The binder, a nanobody, covers a mostly helical surface of a 14 kDa transcription factor from Bacillota. The patch includes a short loop between two helices and mixes charged and polar side chains with a few hydrophobic ones.

Target sequence: MKAGTITVPDTKRERCVILGEYIIDNEATVRSTAKVYGISKSTVHQDVTVRLAKVDPHLAGKVKEVLQKNKDERHIRGGLATKLKYQNGSK

Starting nanobody sequence: QLQLVESGGGLVQAGGSMRLSCAASRNFKIVEWGWHRQAPGKQRELVAKIVWDVIDVADSVKGRFTISRDNTKNTVYLQMNSLKVEDTAVYYCAAIDIRTDDEYWGQGTQVTVSS

Modelled complex:
């Protein structure tokens, strides 16, 4: 097992479901998911946005919500550092 | 902002053991922990990292150092055995947030191995 206890599934169909479920279960980014599974970020992204939507649209919808939340939290985290500076100065 | 609280450093005799700990705020979920070290006049180097339960340890410390994590305490450990004078360095923990990919660093803890 090249990536410890987590392996890349053999088929694209099975892989996209496993990656989607992992993202939902962990609220994971595409980048961190790619790191865990040892595959490219673009492969993960295409799997959970394009392929998964064809295989399981409900699961793809849940993944989309997680990825959007993560994007908003990255902006908010970077903005949180800025926001904390503003809050300290603007109160 | 995620804060990392390092503990466990200090002075130890060669051949001895020491355990370092690093805890993150419990509201953060960490995908990757790492221990790095920087000896005087040297570049900072990776000592060990853990991605979930997948471990990678630098060759220079393989067999002597063990990295582990406790996700319920949001804490990473570095067990250092059979310490050598060349292990003397400032040790830094690093953490990568699973949700943002942001990397955070501790302030560092001095480990001094005396002969």
């Amino acid at each position: 097992m090249k990536a410890g206890t987590i392996t890349v599934p053999d088929t694209k169909r099975e892989r996209c479901v496993i990656l989607g479920e992992y993202i939902i279960d962990n609220e994971a980014t595409v980048r961190s998911t790619a790191k865990v599974y040892g595959i490219s970020k673009s492969t993960v992204h295409q799997d959970v946005t394009v392929r998964l939507a064809k295989v399981d649209p409900h699961l793809a919808g849940k993944v989309k919500e997680v990825l959007q939340k993560n994007k908003d939290e990255r902006h908010i985290r970077g903005g949180l550092a800025t926001k904390l500076k503003y809050q300290n100065g603007s109160k | 902002q995620l804060q990392l609280v390092e503990s466990g450093g200090g002075l130890v005799q060669a051949g001895g053991s020491m355990r370092l700990s690093c805890a993150a705020s419990r509201n953060f979920k960490i995908v990757e922990w790492g221990w790095h070290r920087q000896a005087p006049g040297k570049q900072r180097e990776l000592v060990a990292k853990i991605v979930w339960d997948v471990i990678d340890v630098a060759d220079s410390v393989k067999g002597r150092f063990t990295i582990s994590r406790d996700n319920t305490k949001n804490t990473v450990y570095l067990q250092m055995n059979s310490l050598k004078v060349e292990d003397t360095a400032v040790y830094y923990c690093a953490a990568i947030d699973i949700r943002t990919d942001d990397e955070y660093w501790g302030q560092g803890t001095q480990v001094t191995v005396s002969s």

All structures and outcomes here are computed, with designs compared by interface scores, and none is measured in an experiment. Residues are numbered sequentially along each chain rather than by an antibody scheme. Every substitution is in the binder, whose antigen-binding loops are CDR1, CDR2 and CDR3.

What happens when V51D/D102Y adds a negative charge to CDR2 and trades one in CDR3 for an aromatic ring? The starting design cannot be placed reliably on the target, so neither old residue has known partners. The candidate ranks lower than the start. Its placement is also uncertain, leaving no contacts to explain the result.

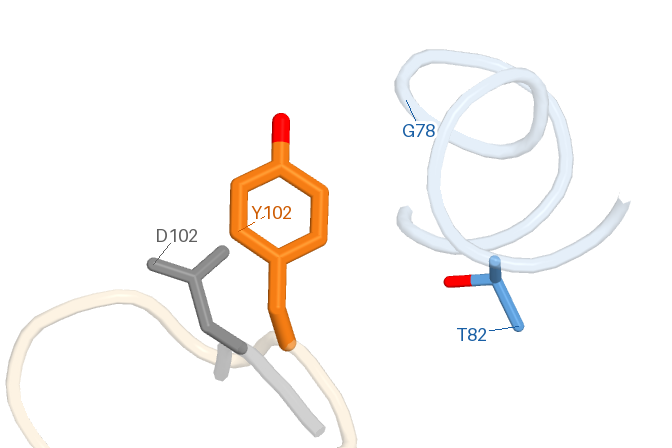
D102Y near target G78 and T82, with the old binder overlaid on the new pose; the old side chain is gray, the new one orange and target residues blue. Each close-up shows one of several predicted models, with close polar atoms joined by dashes; some don't hold up in repeat predictions, and the text doesn't count them.

How does the start respond to V31N/I98T, which makes one side chain in CDR1 and one in CDR3 polar? No contacts can yet be assigned to either hydrophobic original. The pair is predicted to weaken binding. The binding mode stays unresolved, and although lost hydrophobic surface is a possible cause, neither substitution can be singled out.

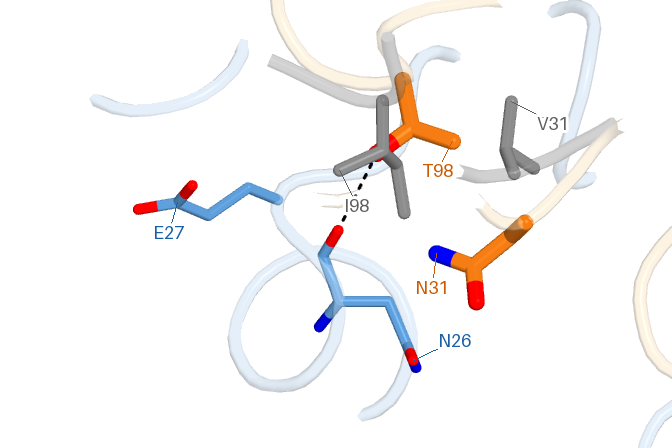
V31N and I98T near target N26 and E27, with the old binder overlaid on the new pose.

What of V54N/D101E, which puts an amide in CDR2 and lengthens an acid in CDR3? The partners of the old valine and aspartate are likewise undefined. This candidate is inferior by the score. It has no dependable orientation on the target, so the reason remains open.

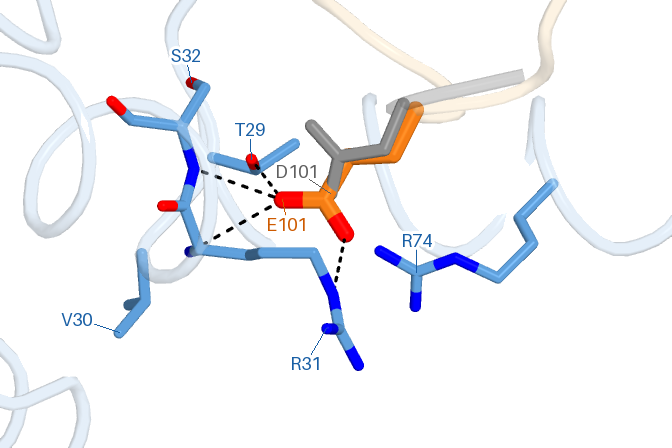
D101E beside target T29, R31, S32 and R74, with the old binder overlaid on the new pose.

Does it matter if K29R exchanges one positive side chain for another in CDR1? What the lysine touches in the start is unknown. The substitution is expected to reduce affinity. Arginine keeps the charge but spreads it over a broader, flat group, and the modelled complex is too uncertain to show why that matters.

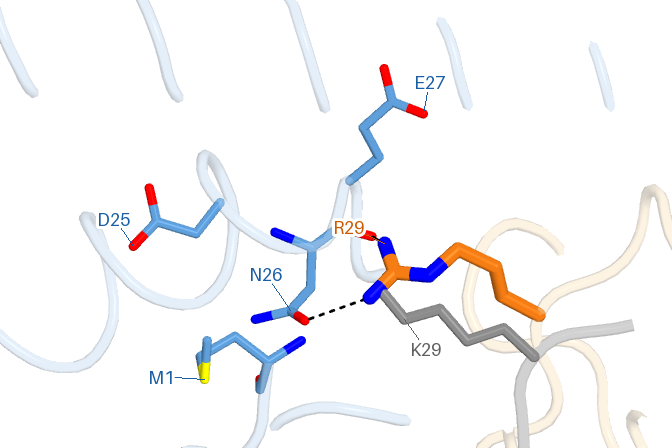
K29R with target D25, N26 and E27.

How does I98E fare, with an acid in place of a branched hydrocarbon in CDR3? The isoleucine still has no assignable partners. The candidate is predicted to bind more weakly than the start. It yields no trustworthy contacts, so a preference for a hydrophobic residue here is only a tentative inference.

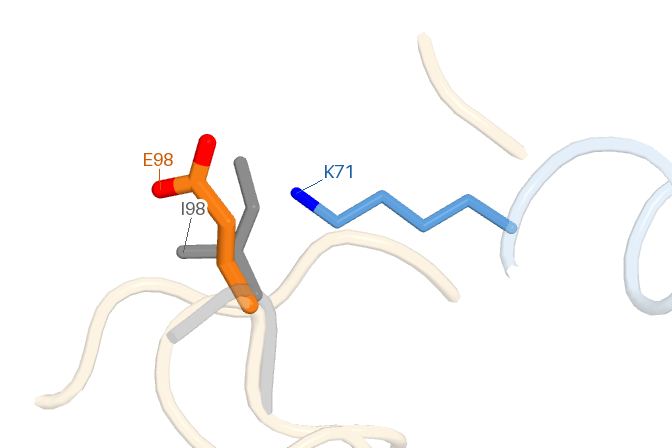
I98E near target K71, with the old binder overlaid on the new pose.

What follows when R99Y replaces the neighboring positive charge with an aromatic ring? The contacts of this CDR3 arginine are unresolved in the start. The candidate ranks lower, and the start remains the best design so far. With the variant's position also in doubt, there is no structural explanation.

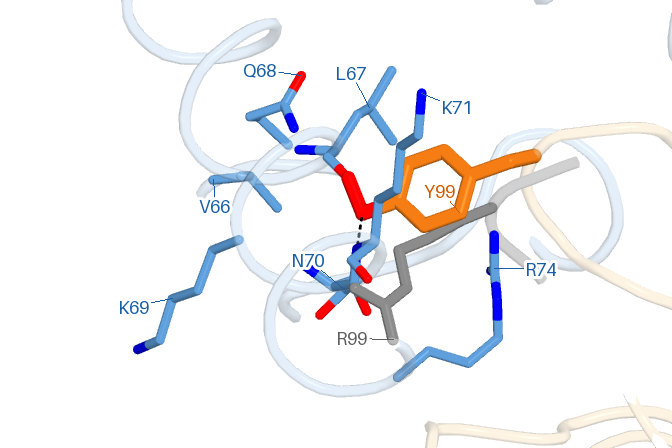
R99Y near target N70, K71 and R74, with the old binder overlaid on the new pose.

What does V54R do by bringing a long, positive side chain into CDR2? The short valine has no established contacts. The substitution is predicted to strengthen binding, and this candidate becomes the best design so far. The nanobody now takes a well-defined position, with its R54 hydrogen bonding to the backbone of target K35 and V36. These lie at the end of a helix, where exposed carbonyl oxygens suit a positive hydrogen bond donor, so the reach and charge of arginine probably help to anchor the loop.

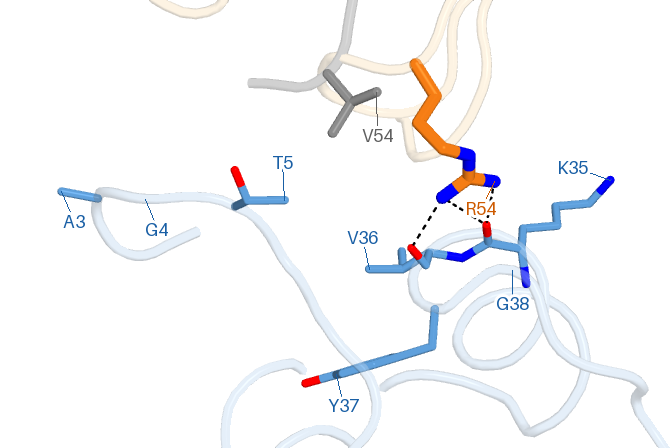
V54R with target K35, V36, Y37 and G38.

With R54 in the binder, what is the effect of shortening a CDR3 side chain through I98A? The isoleucine rests against target A28 and S32, while its backbone hydrogen bonds to S32 and to the backbone of T29. The candidate is inferior by the score. Alanine keeps those backbone bonds and adds another to target T29, but the side-chain packing disappears. Hydrophobic bulk therefore seems to matter, which agrees with the earlier glutamate and threonine candidates.

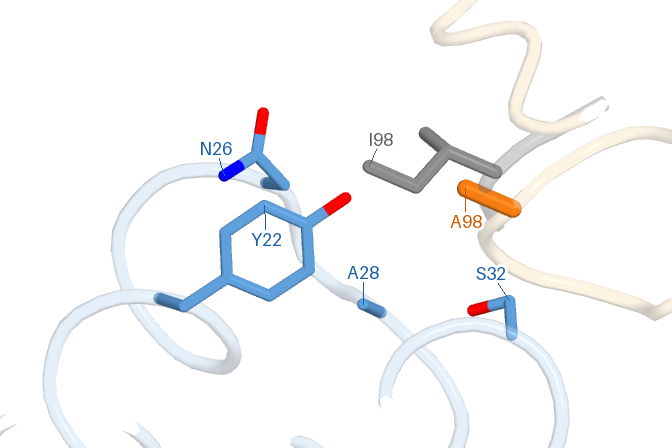
I98A with target Y22, N26, A28 and S32.

Where does F28D/V57Y rank, with an acid replacing a ring in CDR1 and a ring added in CDR2? Neither old residue makes lasting contact with the target. The candidate ranks higher, and both substitutions are carried forward. The new residues make no lasting contact either, but elsewhere binder W52 comes to lie against target Y22, and binder Y104 loses its hydrogen bond to target R77. An indirect effect on loop shape is plausible, though the contacts do not explain the gain and neither substitution can take the credit alone.

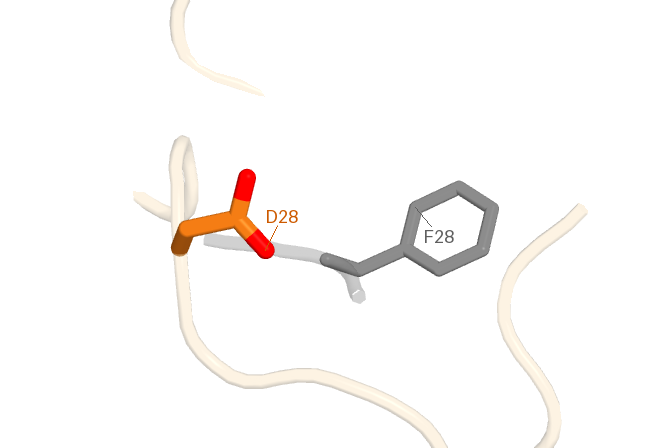
F28D, with the old binder overlaid on the new pose and no target residue close enough to draw.

What happens when R54D/D102S reverses one charge and removes another? Binder R54 hydrogen bonds to the backbone of target K35 and V36, and binder D102 in CDR3 forms a salt bridge with target R77. The candidate is predicted to bind far more weakly and is set aside. It can no longer be placed with confidence. Aspartate cannot donate hydrogen bonds to carbonyls, and serine cannot form a salt bridge, so either loss or both could be responsible.

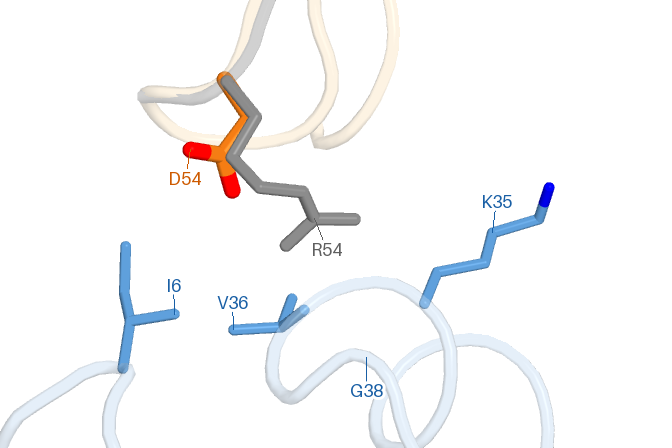
R54D near target K35, V36 and G38, with the variant overlaid on the earlier design's pose.

Does lengthening a CDR2 acid through D53E make a difference? The aspartate has no consistent partner on the target. The ranking is about the same, and the best design so far keeps D53. Glutamate only grazes target G4, probably too lightly to count.

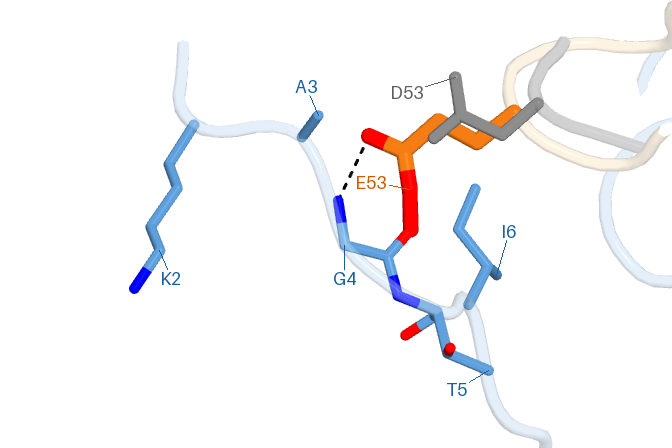
D53E with target A3, G4 and T5.

How does the design take R99I, which puts a branched hydrocarbon in CDR3? The arginine lies along target E27, in the short loop, and forms a salt bridge with it. The substitution is expected to reduce affinity greatly. The binding mode becomes uncertain, so no new contacts can be assigned. Isoleucine, like the tyrosine tried earlier, cannot pair with a carboxylate, which suggests that this position needs its positive charge.

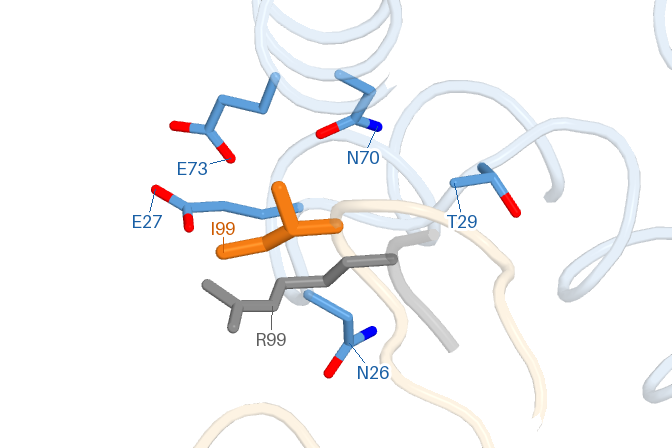
R99I with target N26, E27 and T29.

What if D53M swaps the CDR2 acid for a flexible, nonpolar side chain? The aspartate, as before, does not steadily engage the target. Predicted binding is essentially unchanged, and the substitution is not kept. Methionine brushes target G4 and T5, while binder W52 loses its contact with target Y22. Since glutamate and methionine fare alike, position 53 appears to be a tolerant spot at the edge of the interface.

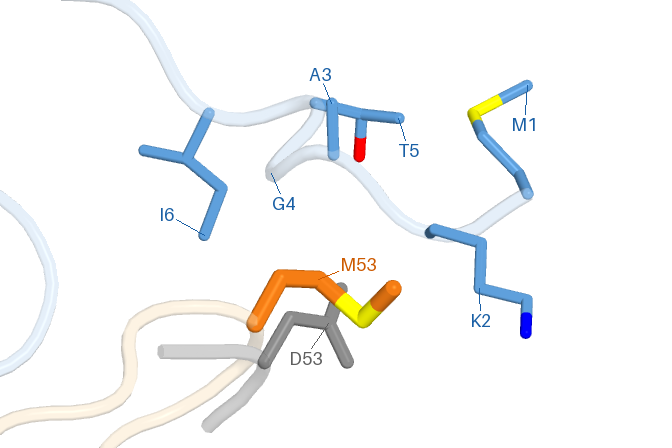
D53M with target G4, T5 and I6.

What comes of V51A, which trims a hydrophobic side chain in CDR2? The valine sits against target K35. The candidate is far inferior by the score, so valine stays. Alanine still touches K35, and binder E32 and R54 gain packing against target K35 and G38, respectively. However, R54 loses its hydrogen bond to the K35 backbone, and binder W52 parts from target Y22. That last contact also vanishes with D53M at no clear cost, so the likelier explanation is that valine's bulk helps hold CDR2 where R54 can bond to the helix end.

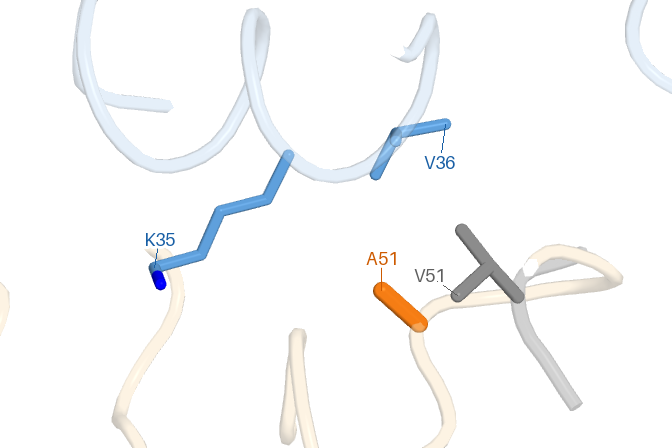
V51A with target K35 and V36.

How does D101Q compare, with a longer, neutral amide replacing a CDR3 acid? The aspartate hydrogen bonds to target T29 and nestles against T29 and R31. The substitution is predicted to weaken binding sharply and is dropped. The variant has no reliable position on the target. A short carboxylate probably suits both the distance to T29 and the positive charge of R31. The earlier candidate containing D101E fits this reading, though it also carries a second substitution.

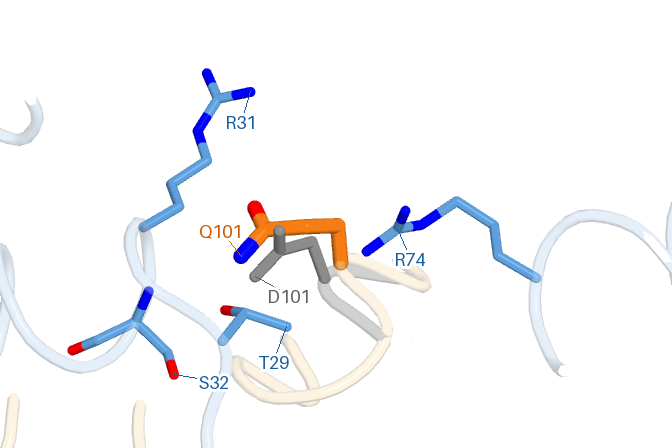
D101Q near target T29, R31, S32 and R74, with the variant overlaid on the earlier design's pose.

What results when W52G removes a CDR2 side chain altogether? The tryptophan presses against target I6, Y22 and V36. The candidate is superior by the score and becomes the best design so far. Glycine makes only glancing contact with target V36, and the nanobody shifts: binder D101 gains a hydrogen bond to target S32, while binder V31 loses contact with target K35. Removing the large ring, or freeing the backbone, may let CDR3 settle more favorably. A side chain can thus touch the target without being the most suitable choice for its position.

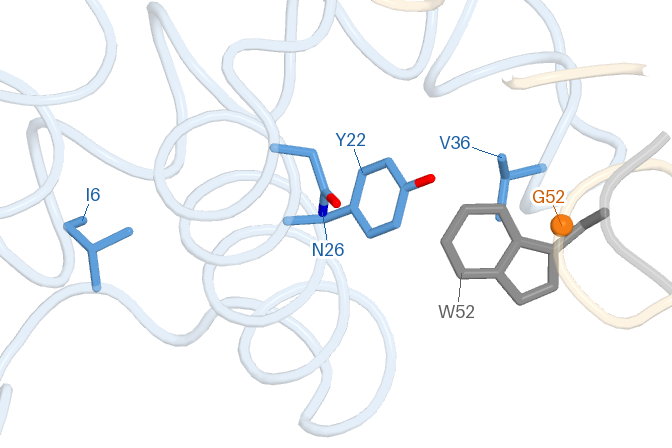
W52G with target I6, Y22, N26 and V36.

The best design overall carries F28D/W52G/V54R/V57Y. It ranks far higher than the start, and its interface is predicted with confidence.

Its sequence is: QLQLVESGGGLVQAGGSMRLSCAASRNDKIVEWGWHRQAPGKQRELVAKIVGDRIDYADSVKGRFTISRDNTKNTVYLQMNSLKVEDTAVYYCAAIDIRTDDEYWGQGTQVTVSS

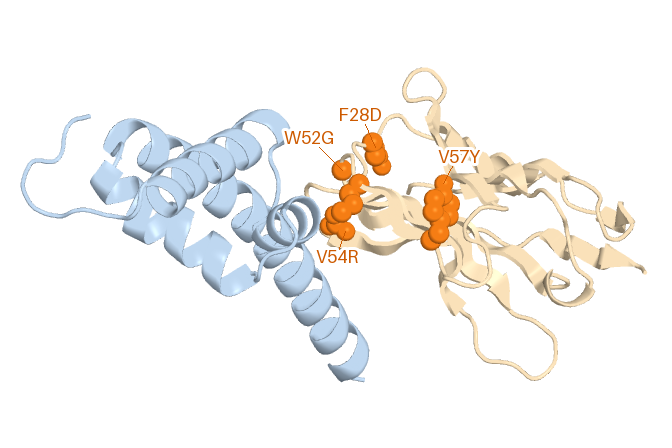
The whole final complex, with the target pale blue, the binder pale orange and the side chains that differ from the start shown as orange spheres.

The predictions favor a binder whose CDR3 follows the target's short loop and the adjoining helices. Binder position 98 calls for hydrophobic bulk: in the final model, isoleucine fits against target Y22, N26 and A28 while its backbone bonds to T29 and S32. Position 99 favors arginine, paired with target E27. Position 101 favors a short acid that hydrogen bonds to target T29 and S32 and lies against R31. Binder D102 adds a salt bridge with target R77, although no candidate tests it alone.

In CDR2, the predictions favor valine at 51 against target K35 and V36, glycine over tryptophan at 52, and a long, positive donor at 54 that reaches the backbone of target K35. In CDR1, binder K29 hydrogen bonds to target N26, binder V31 touches target S32, and binder E32, which is never varied, forms a salt bridge with target K35. Binder D28 and Y57 are favored as a pair without steady contacts of their own, and position 53 accepts both alternatives tried. The changes to avoid, by these predictions, are shrinking the side chains at 51 or 98, making 98 polar, removing the charge at 99 or 101, exchanging lysine for arginine at 29, and giving up R54 and D102 together.